# Mutating an antibody Fv against a Myxococcota glutaredoxin

A phenylalanine, set on a helix among glutamates and arginines, marked the site on this glutaredoxin from Myxococcota. An antibody Fv directed at it was mutated stepwise, each variant being compared with the best design so far, termed the parent sequence. All structures and binding outcomes were computed predictions, not measurements.

Target sequence: MKLALYKYDTCGYCARVLRTIRSMGLEDRIELRDVLRDPARREELFEARGRGTVPVLRIEDDAGAVRWMGESRDIVTWLETTFG

Starting Fv: VH: QVQLQQSDAELVKPGASVKISCKASGYTFTDVALHWVKQKPEQGLEWIGYIQLSNGDTKYNEKFKGKATLTADKSSSTAYMQLNSLTSEDSAVYFCKMGMKAYWGQGTTLTVSS VL: DIVMTQSQKFMSTSLGNRVSVTCKASQNVLLWLAWFQQKPGQSPKTLIYSATNRNSGVPDRFTGSGSGTDFTLTINNVQSEDLAEYFCQQRFNVPLTFGGGTKLEIK

Backbone model:
Amino acid sequence: MKLALYKYDTCGYCARVLRTIRSMGLEDRIELRDVLRDPARREELFEARGRGTVPVLRIEDDAGAVRWMGESRDIVTWLETTFG
Amino acid sequence: QVQLQQSDAELVKPGASVKISCKASGYTFTDVALHWVKQKPEQGLEWIGYIQLSNGDTKYNEKFKGKATLTADKSSSTAYMQLNSLTSEDSAVYFCKMGMKAYWGQGTTLTVSS
Amino acid sequence: DIVMTQSQKFMSTSLGNRVSVTCKASQNVLLWLAWFQQKPGQSPKTLIYSATNRNSGVPDRFTGSGSGTDFTLTINNVQSEDLAEYFCQQRFNVPLTFGGGTKLEIK
């Protein structure tokens, strides 16, 4: 399972998710994709989801199927359920 | 190589409904959003909303809620926009487009006339 | 809603000149702005995304610049095929809003 978080440094909602990742020790399991430092990452979100709002967790299963999860609360809940 | 082919021009009476189609070809139907845009002469472009083709999730410009309904048929790689309770203000060219770099469809002209 | 303003509705120029089309956002949209070209009787075509990135197949004489609220599309060495209307669109927040357009005429 491959995980990537789309974010930027000054995003308040992203900060909640990043704090959860750190508190659960998941830094090595989740790739960070900064949409301001690399605008191509925002293009990926906009293409897939129709908008570039962050945070978004990209979840790729072992078969290569991709799920895009928005909303910081939902992402936090999912991380806690999946790894907690 | 990606093409968005829209349905033919429509001439309809006020109060009717119309359903405009947008078929994607030359592209594997994946988890992508398809946008709809209205263009009236002299008034420029308006974003109507998007639909994710794979799962049917939608987002509308508030101005078009109740006017437009976006749907998709994943098996045919076709998106649809239904416009209800048509008035002369709905006469426009309507475009579909994909993503930030995606191609635009050729446009569908809607004329609402008595 | 974020209002996108293109203060110049019409511009006229000669072949080989440089022109600049401006677009102002009513609030900070970071770099999430696109530029479109629409030739008479045709569908719009994406020229620039993310303020500065040329779309595939777009000549390098088209350049985008700016961030935040003030954006510019510059066309160097204007060619006859550049006769078109140019629109900006912010992609920061829904509803995704367009500027009113700038029609470029070539003498």

Antibody residues are labelled heavy or light and numbered sequentially along each chain; unlabelled residues belong to the target. The site comprised a helical stretch including R42, E43, F46 and E47, the following G50–T53 loop, and nearby Y8, V35 and L36.

## Heavy M100A

The first step shortened heavy M100, a CDR-H3 residue that lay against E43 and F46. Relative to the starting Fv, the mutation made the predicted interaction much stronger. The alanine touched E43 and E47 and hydrogen-bonded to E47 through its backbone, while light L30 reached Y8 and L36. Removing bulk probably let the Fv settle better against the helix. This variant became the parent sequence.

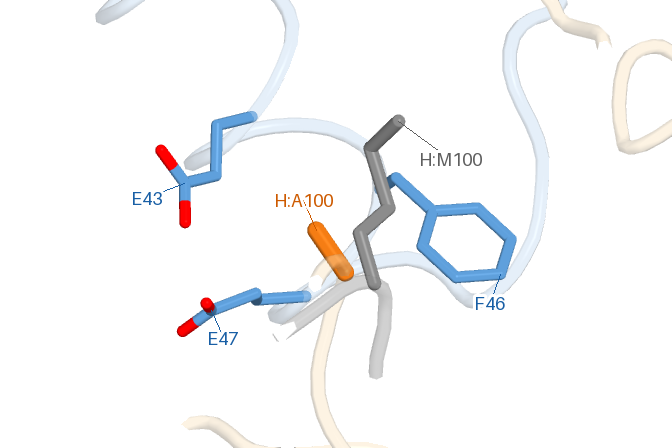
Heavy M100A beside E43, F46 and E47, with the old side chain gray, the new one orange and target residues blue. Dashes in these pictures mark polar contacts in a single prediction; a bond that most other predictions lack is treated as absent in the text.

## Heavy K59Y + light L96Q

Heavy K59 in CDR-H2 sat near the like-charged R51, and light L96 in CDR-L3 contacted F46. According to the structural model, the pair decreased binding. The tyrosine only grazed R51, and heavy Y50 lost its hydrogen bond to that residue. The glutamine kept F46 and bonded to the G50 backbone, but a polar amide may have suited the aromatic ring less than leucine.

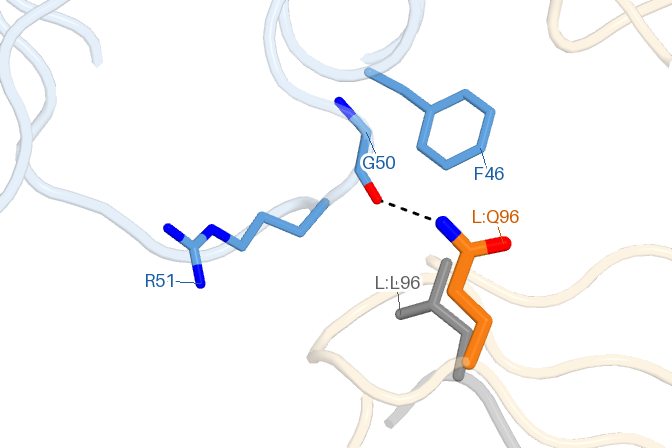
Light L96Q with F46, G50 and R51.

## Heavy A33H

Heavy A33 in CDR-H1 shared a main-chain hydrogen bond with E47. Taken on its own, histidine there appeared to disfavor predicted binding. It still bonded to the E47 backbone and added contacts with A48, R49 and G50, but heavy H35 lost F46, heavy Y50 its packing on R49, and heavy Q52 its bond to A48. The ring seemed to displace its neighbors.

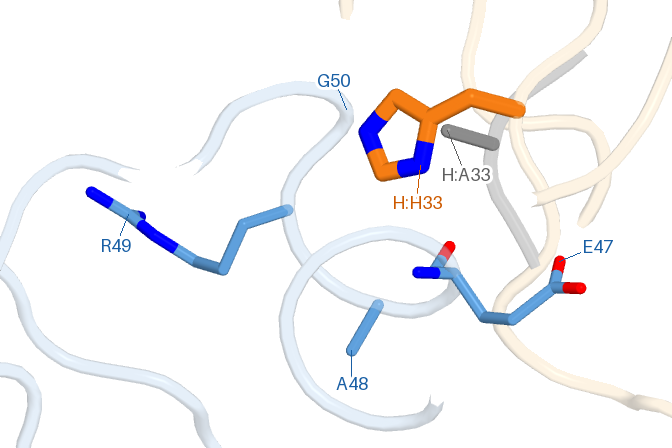
Heavy A33H with E47, A48, R49 and G50.

## Heavy H35D + light N53D

Heavy H35 in CDR-H1 rested on F46 and G50, whereas light N53 in CDR-L2 merely brushed P39 and R42. Against the parent sequence, the two aspartates made the computed interaction far weaker. Light D53 formed a salt bridge with R42, but heavy D35 held no stable contact and light L96 also left F46. Uncovering the phenylalanine was a plausible cost, although neither mutation was tested alone.

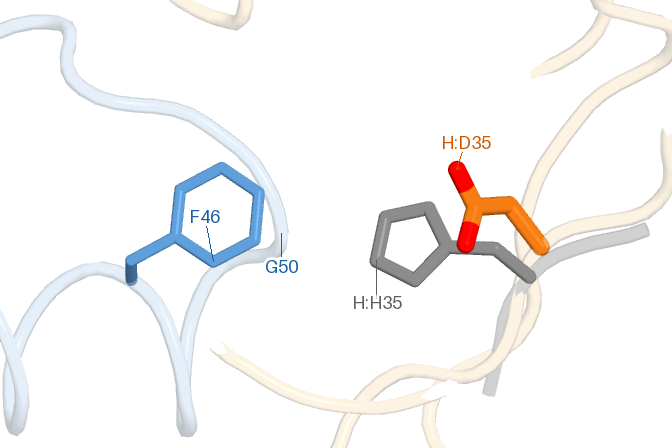
Heavy H35D with F46 and G50.

## Heavy Q52Y + heavy K101Y

Heavy Q52 in CDR-H2 bonded to the A48 backbone, and heavy K101 in CDR-H3 formed a salt bridge with E43. In the model, this double mutation sharply decreased binding. No reliable complex emerged, so added bulk and lost charge pairing remained only candidate explanations.

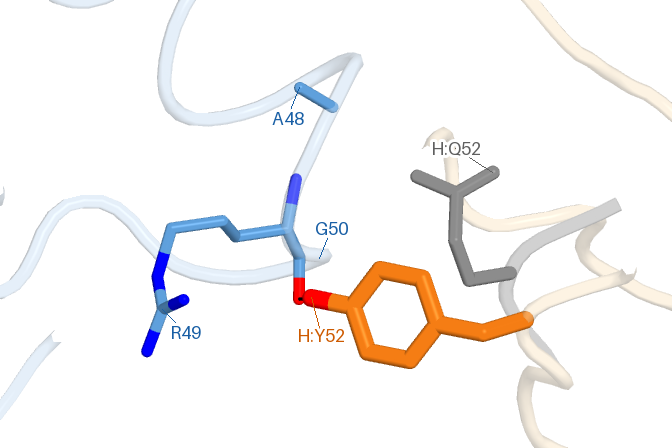
Heavy Q52Y with A48, R49 and G50.

## Heavy G99H

Heavy G99 in CDR-H3 made only glancing contact with F46 and E47. By itself, histidine was predicted to disfavor binding. It bonded to E43 and lay against E43, F46 and E47, yet heavy H35 lost F46 and heavy A100 lost E43. As at heavy position 33, a larger residue apparently gained contacts at its neighbors' expense.

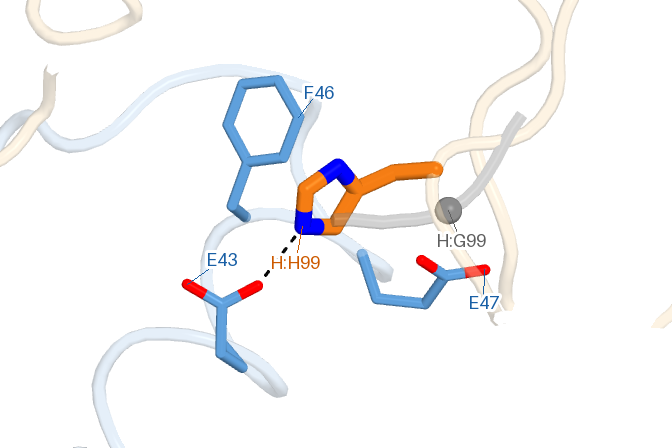
Heavy G99H with E43, F46 and E47.

## Heavy A100G + light W32F

Heavy A100 contacted E43 and E47, while light W32 in CDR-L1 covered V35, R42, L45 and G52. The paired mutations left the predicted interaction about as strong as before. Glycine scarcely met the helix, and phenylalanine retained every partner except L45. Both positions seemed to tolerate smaller residues, unless opposing effects cancelled. The parent sequence was kept.

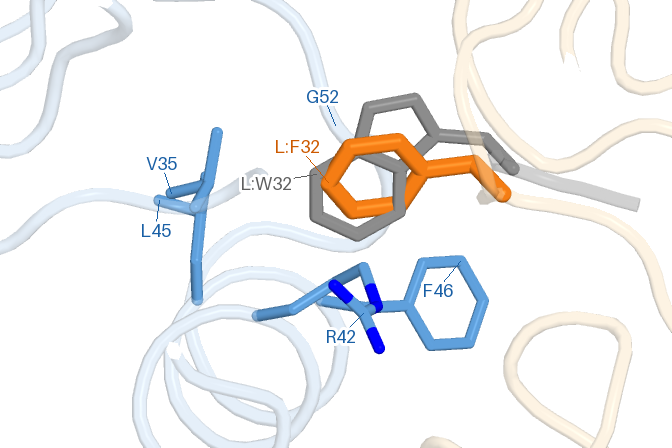
Light W32F with V35, R42, L45, F46 and G52.

## Heavy K101D + light N93D + light L96H

This step altered the lysine paired with E43 and the CDR-L3 residues touching T53 (light N93) and F46 (light L96). The model indicated a large decrease in binding and could not place the Fv with confidence. An aspartate facing E43 would be expected to repel it, and histidine might cover F46 poorly, but the effects were not separable.

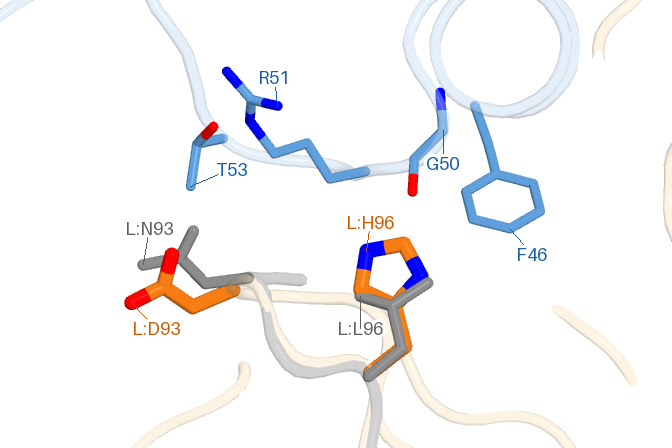
Light L96H and light N93D, laid onto the earlier design's pose, with F46, G50, R51 and T53.

## Light W32F + light F92L

Light W32 spanned V35, R42, L45 and G52, and light F92 in CDR-L3 lay along G52 and T53, bonding main chain to main chain. Taken together, the mutations appeared to favor predicted binding. The new phenylalanine gave up L45, the leucine preserved the backbone pairing, and both it and light N93 gained a hydrogen bond to T53. Smaller hydrophobic residues may have fitted this loop more comfortably. Both were carried forward.

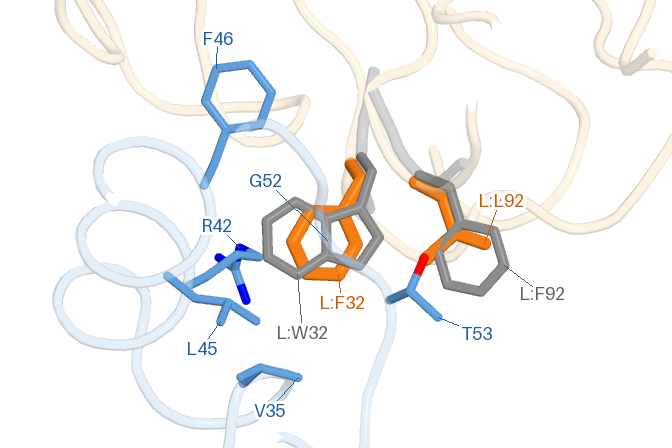
Light W32F and light F92L with V35, R42, L45, F46, G52 and T53.

## Heavy Y50R + light S50G

Heavy Y50 in CDR-H2 packed against R49 and G50 and bonded to R51 and the R49 backbone; light S50 in CDR-L2 bonded to R42. Compared with the parent sequence, the modelled interaction became much weaker, with no dependable pose. Placing arginine between two target arginines was probably unfavorable, and glycine also removed the serine hydroxyl.

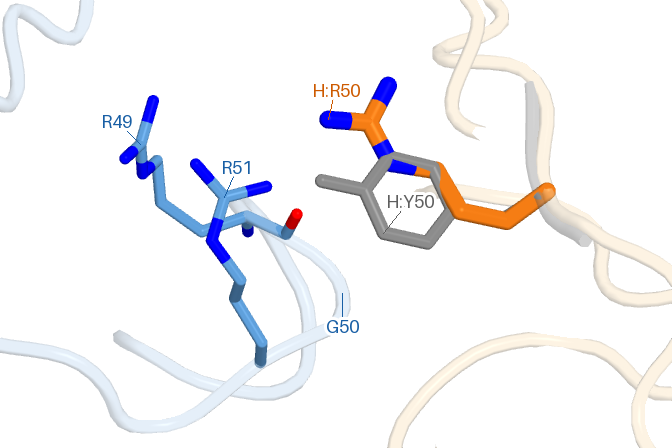
Heavy Y50R, laid onto the earlier design's pose, with R49, G50 and R51.

## Heavy V32K

Heavy V32 in CDR-H1 leaned on E47. According to the model, lysine left binding essentially unaffected. It formed a salt bridge with E47, while heavy D31 lost its packing against W68. The charge pair may have barely repaid the cost of shedding water, and the mutation was not retained at this step.

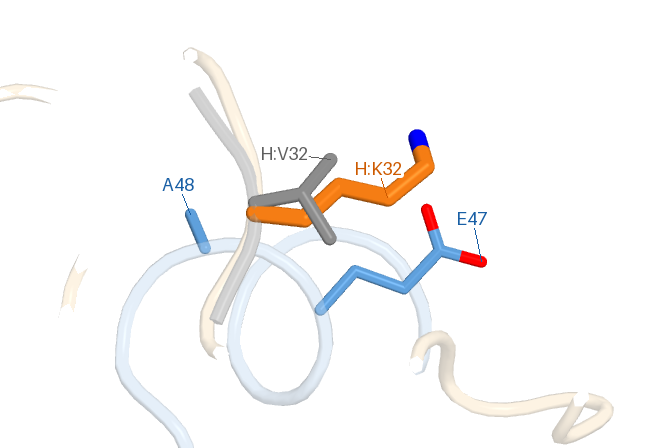
Heavy V32K with E47 and A48.

## Heavy D31N

Heavy D31 in CDR-H1 touched and hydrogen-bonded to W68. In isolation, asparagine appeared neutral for predicted binding. It only skimmed E47, A48, V66 and W68, suggesting that the bond to W68 contributed little. The parent sequence stood.

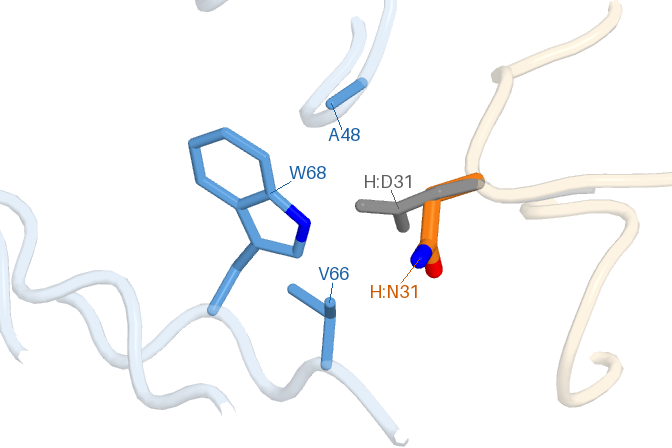
Heavy D31N with A48, V66 and W68.

## Heavy D31I + heavy Q52V

Heavy D31 and heavy Q52 bonded to W68 and the A48 backbone, respectively. Replacing both made the predicted interaction far weaker. The isoleucine hardly reached A48 and the valine met R49, while light L30, light L31 and light F32 lost L36, R42 and V35, respectively. These distant losses hinted that the whole Fv had shifted, which might have mattered more than the missing bonds.

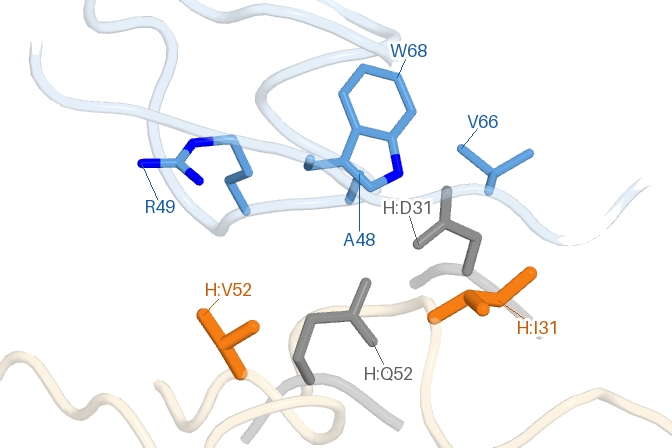
Heavy D31I and heavy Q52V with A48, R49, V66 and W68.

## Heavy V32K + light R91Y + light V94T

Heavy V32 touched E47; in CDR-L3, light R91 contacted F46 and paired with the G52 backbone, and light V94 touched R51. In the structural model, the combination increased binding. The lysine bridged to E47, the threonine stayed on R51, and the tyrosine kept the arginine's contacts while packing against and bonding to E43. Since heavy V32K alone had been neutral, the gain probably involved the light chain, perhaps through a ring able to serve both F46 and E43. All three entered the parent sequence.

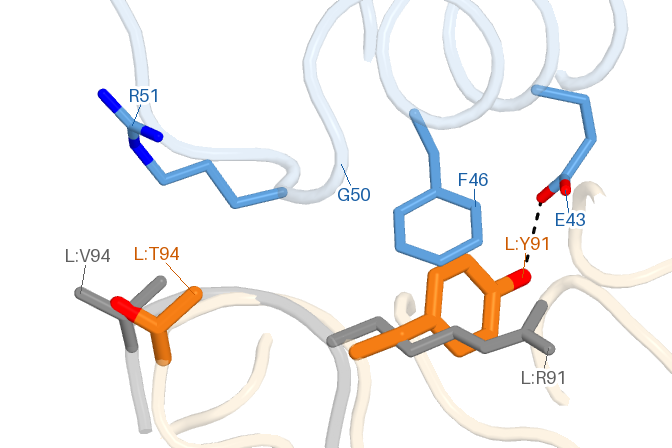
Light R91Y and light V94T with E43, F46, G50 and R51.

## Light L31I

Light L31 in CDR-L1 lay against R42. Taken alone, isoleucine appeared to disfavor predicted binding strongly. It reached L36 as well as R42, but light S50 and light Y91 lost their hydrogen bonds to E43, which turned to heavy K101 and light Y49. Branching nearer the backbone may have disturbed this network, although the contacts did not fully explain so large a loss.

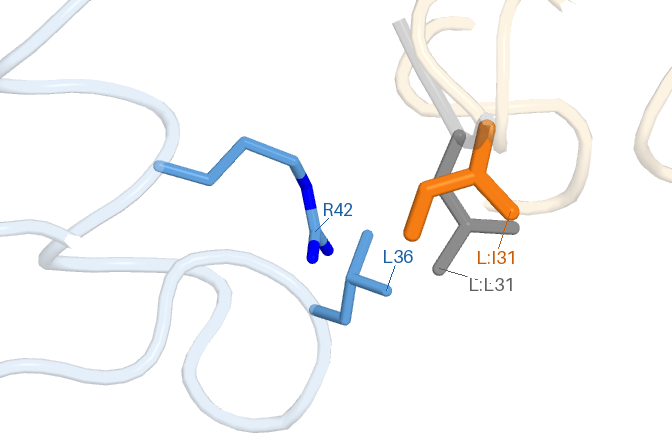
Light L31I with L36 and R42.

## Heavy Q52I + heavy N55T + light N93D

Heavy Q52 bonded to A48, heavy N55 in CDR-H2 had no persistent partner, and light N93 touched T53. Relative to the parent sequence, the computed interaction was neither stronger nor weaker. The isoleucine grazed A48 and R49, the threonine remained unengaged, and the aspartate kept T53. The bond to A48 thus seemed dispensable here. None of these mutations was adopted.

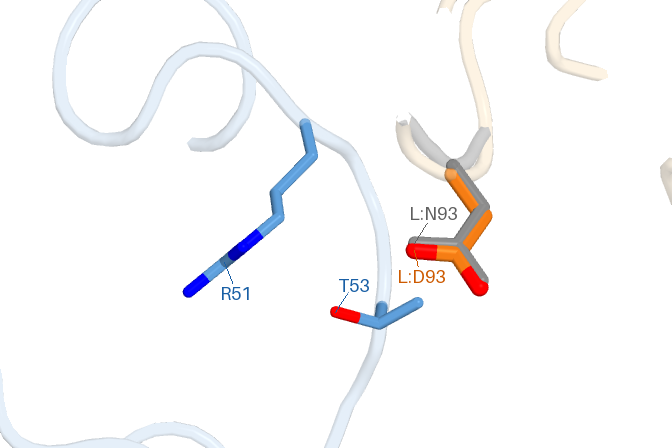
Light N93D with R51 and T53.

## Heavy A100M + light Y91H + light L92Y

Heavy A100 now contacted F46, light Y91 engaged E43, F46 and G52, and light L92 followed G52 and T53. According to the model, these mutations decreased binding. The methionine lay on E43 and F46 and the backbone pairing survived, but light H91, light Y49 and light S50 lost contacts with E43. That loss and the returning bulk at heavy position 100 were both plausible causes.

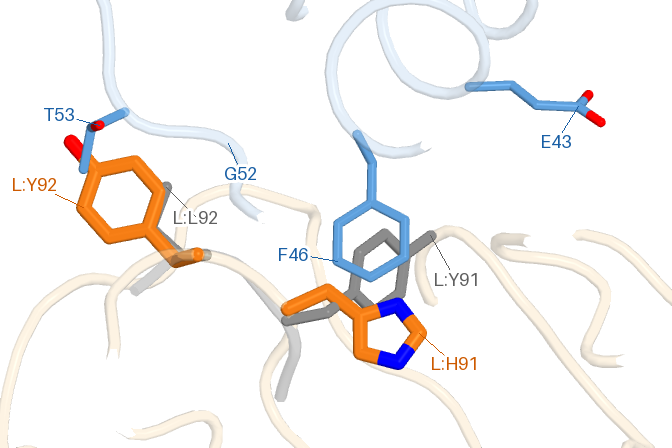
Light L92Y and light Y91H with E43, F46, G52 and T53.

## What the predictions favored at this site

The best design carried heavy V32K + M100A and light W32F + R91Y + F92L + V94T. It had a confidently modelled interface and was predicted to bind far better than the starting Fv.

Final Fv: VH: QVQLQQSDAELVKPGASVKISCKASGYTFTDKALHWVKQKPEQGLEWIGYIQLSNGDTKYNEKFKGKATLTADKSSSTAYMQLNSLTSEDSAVYFCKMGAKAYWGQGTTLTVSS VL: DIVMTQSQKFMSTSLGNRVSVTCKASQNVLLFLAWFQQKPGQSPKTLIYSATNRNSGVPDRFTGSGSGTDFTLTINNVQSEDLAEYFCQQYLNTPLTFGGGTKLEIK

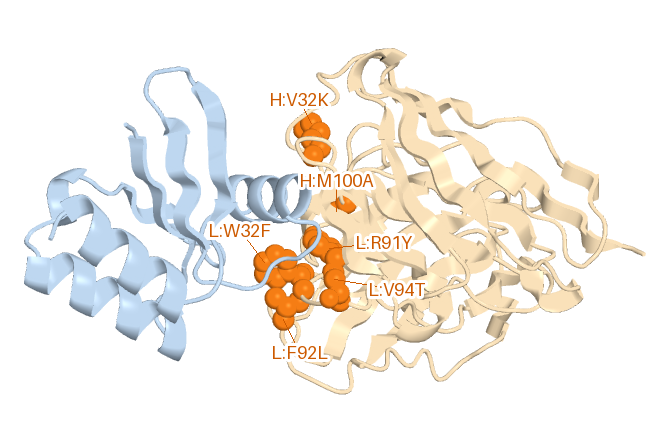
The final complex, with the target pale blue, the binder pale orange and side chains differing from the start as orange spheres.

The predictions favored enclosing F46 with heavy H35, light Y91 and light L96, while keeping heavy positions 33, 99 and 100 small. Alanine at heavy 100 gave the only gain traceable to a single mutation. The charged residues R42 and E43 were best met by the hydroxyls of light S50 and light Y91, with leucine at light 31 and phenylalanine at light 32 against R42. Along the target loop, the preferred design used heavy Y50 at R49–R51 and backbone pairing from light 91 and 92 to G52 and T53.

Bonds from heavy 31 and 52 seemed less important, and a new salt bridge did not guarantee a predicted gain. The model disfavored histidine at heavy 33 or 99 and isoleucine at light 31. Less certainly, because they appeared only in combinations, it also argued against losing heavy K101, putting more polar residues around F46, and facing the target's charges with charges of the same sign.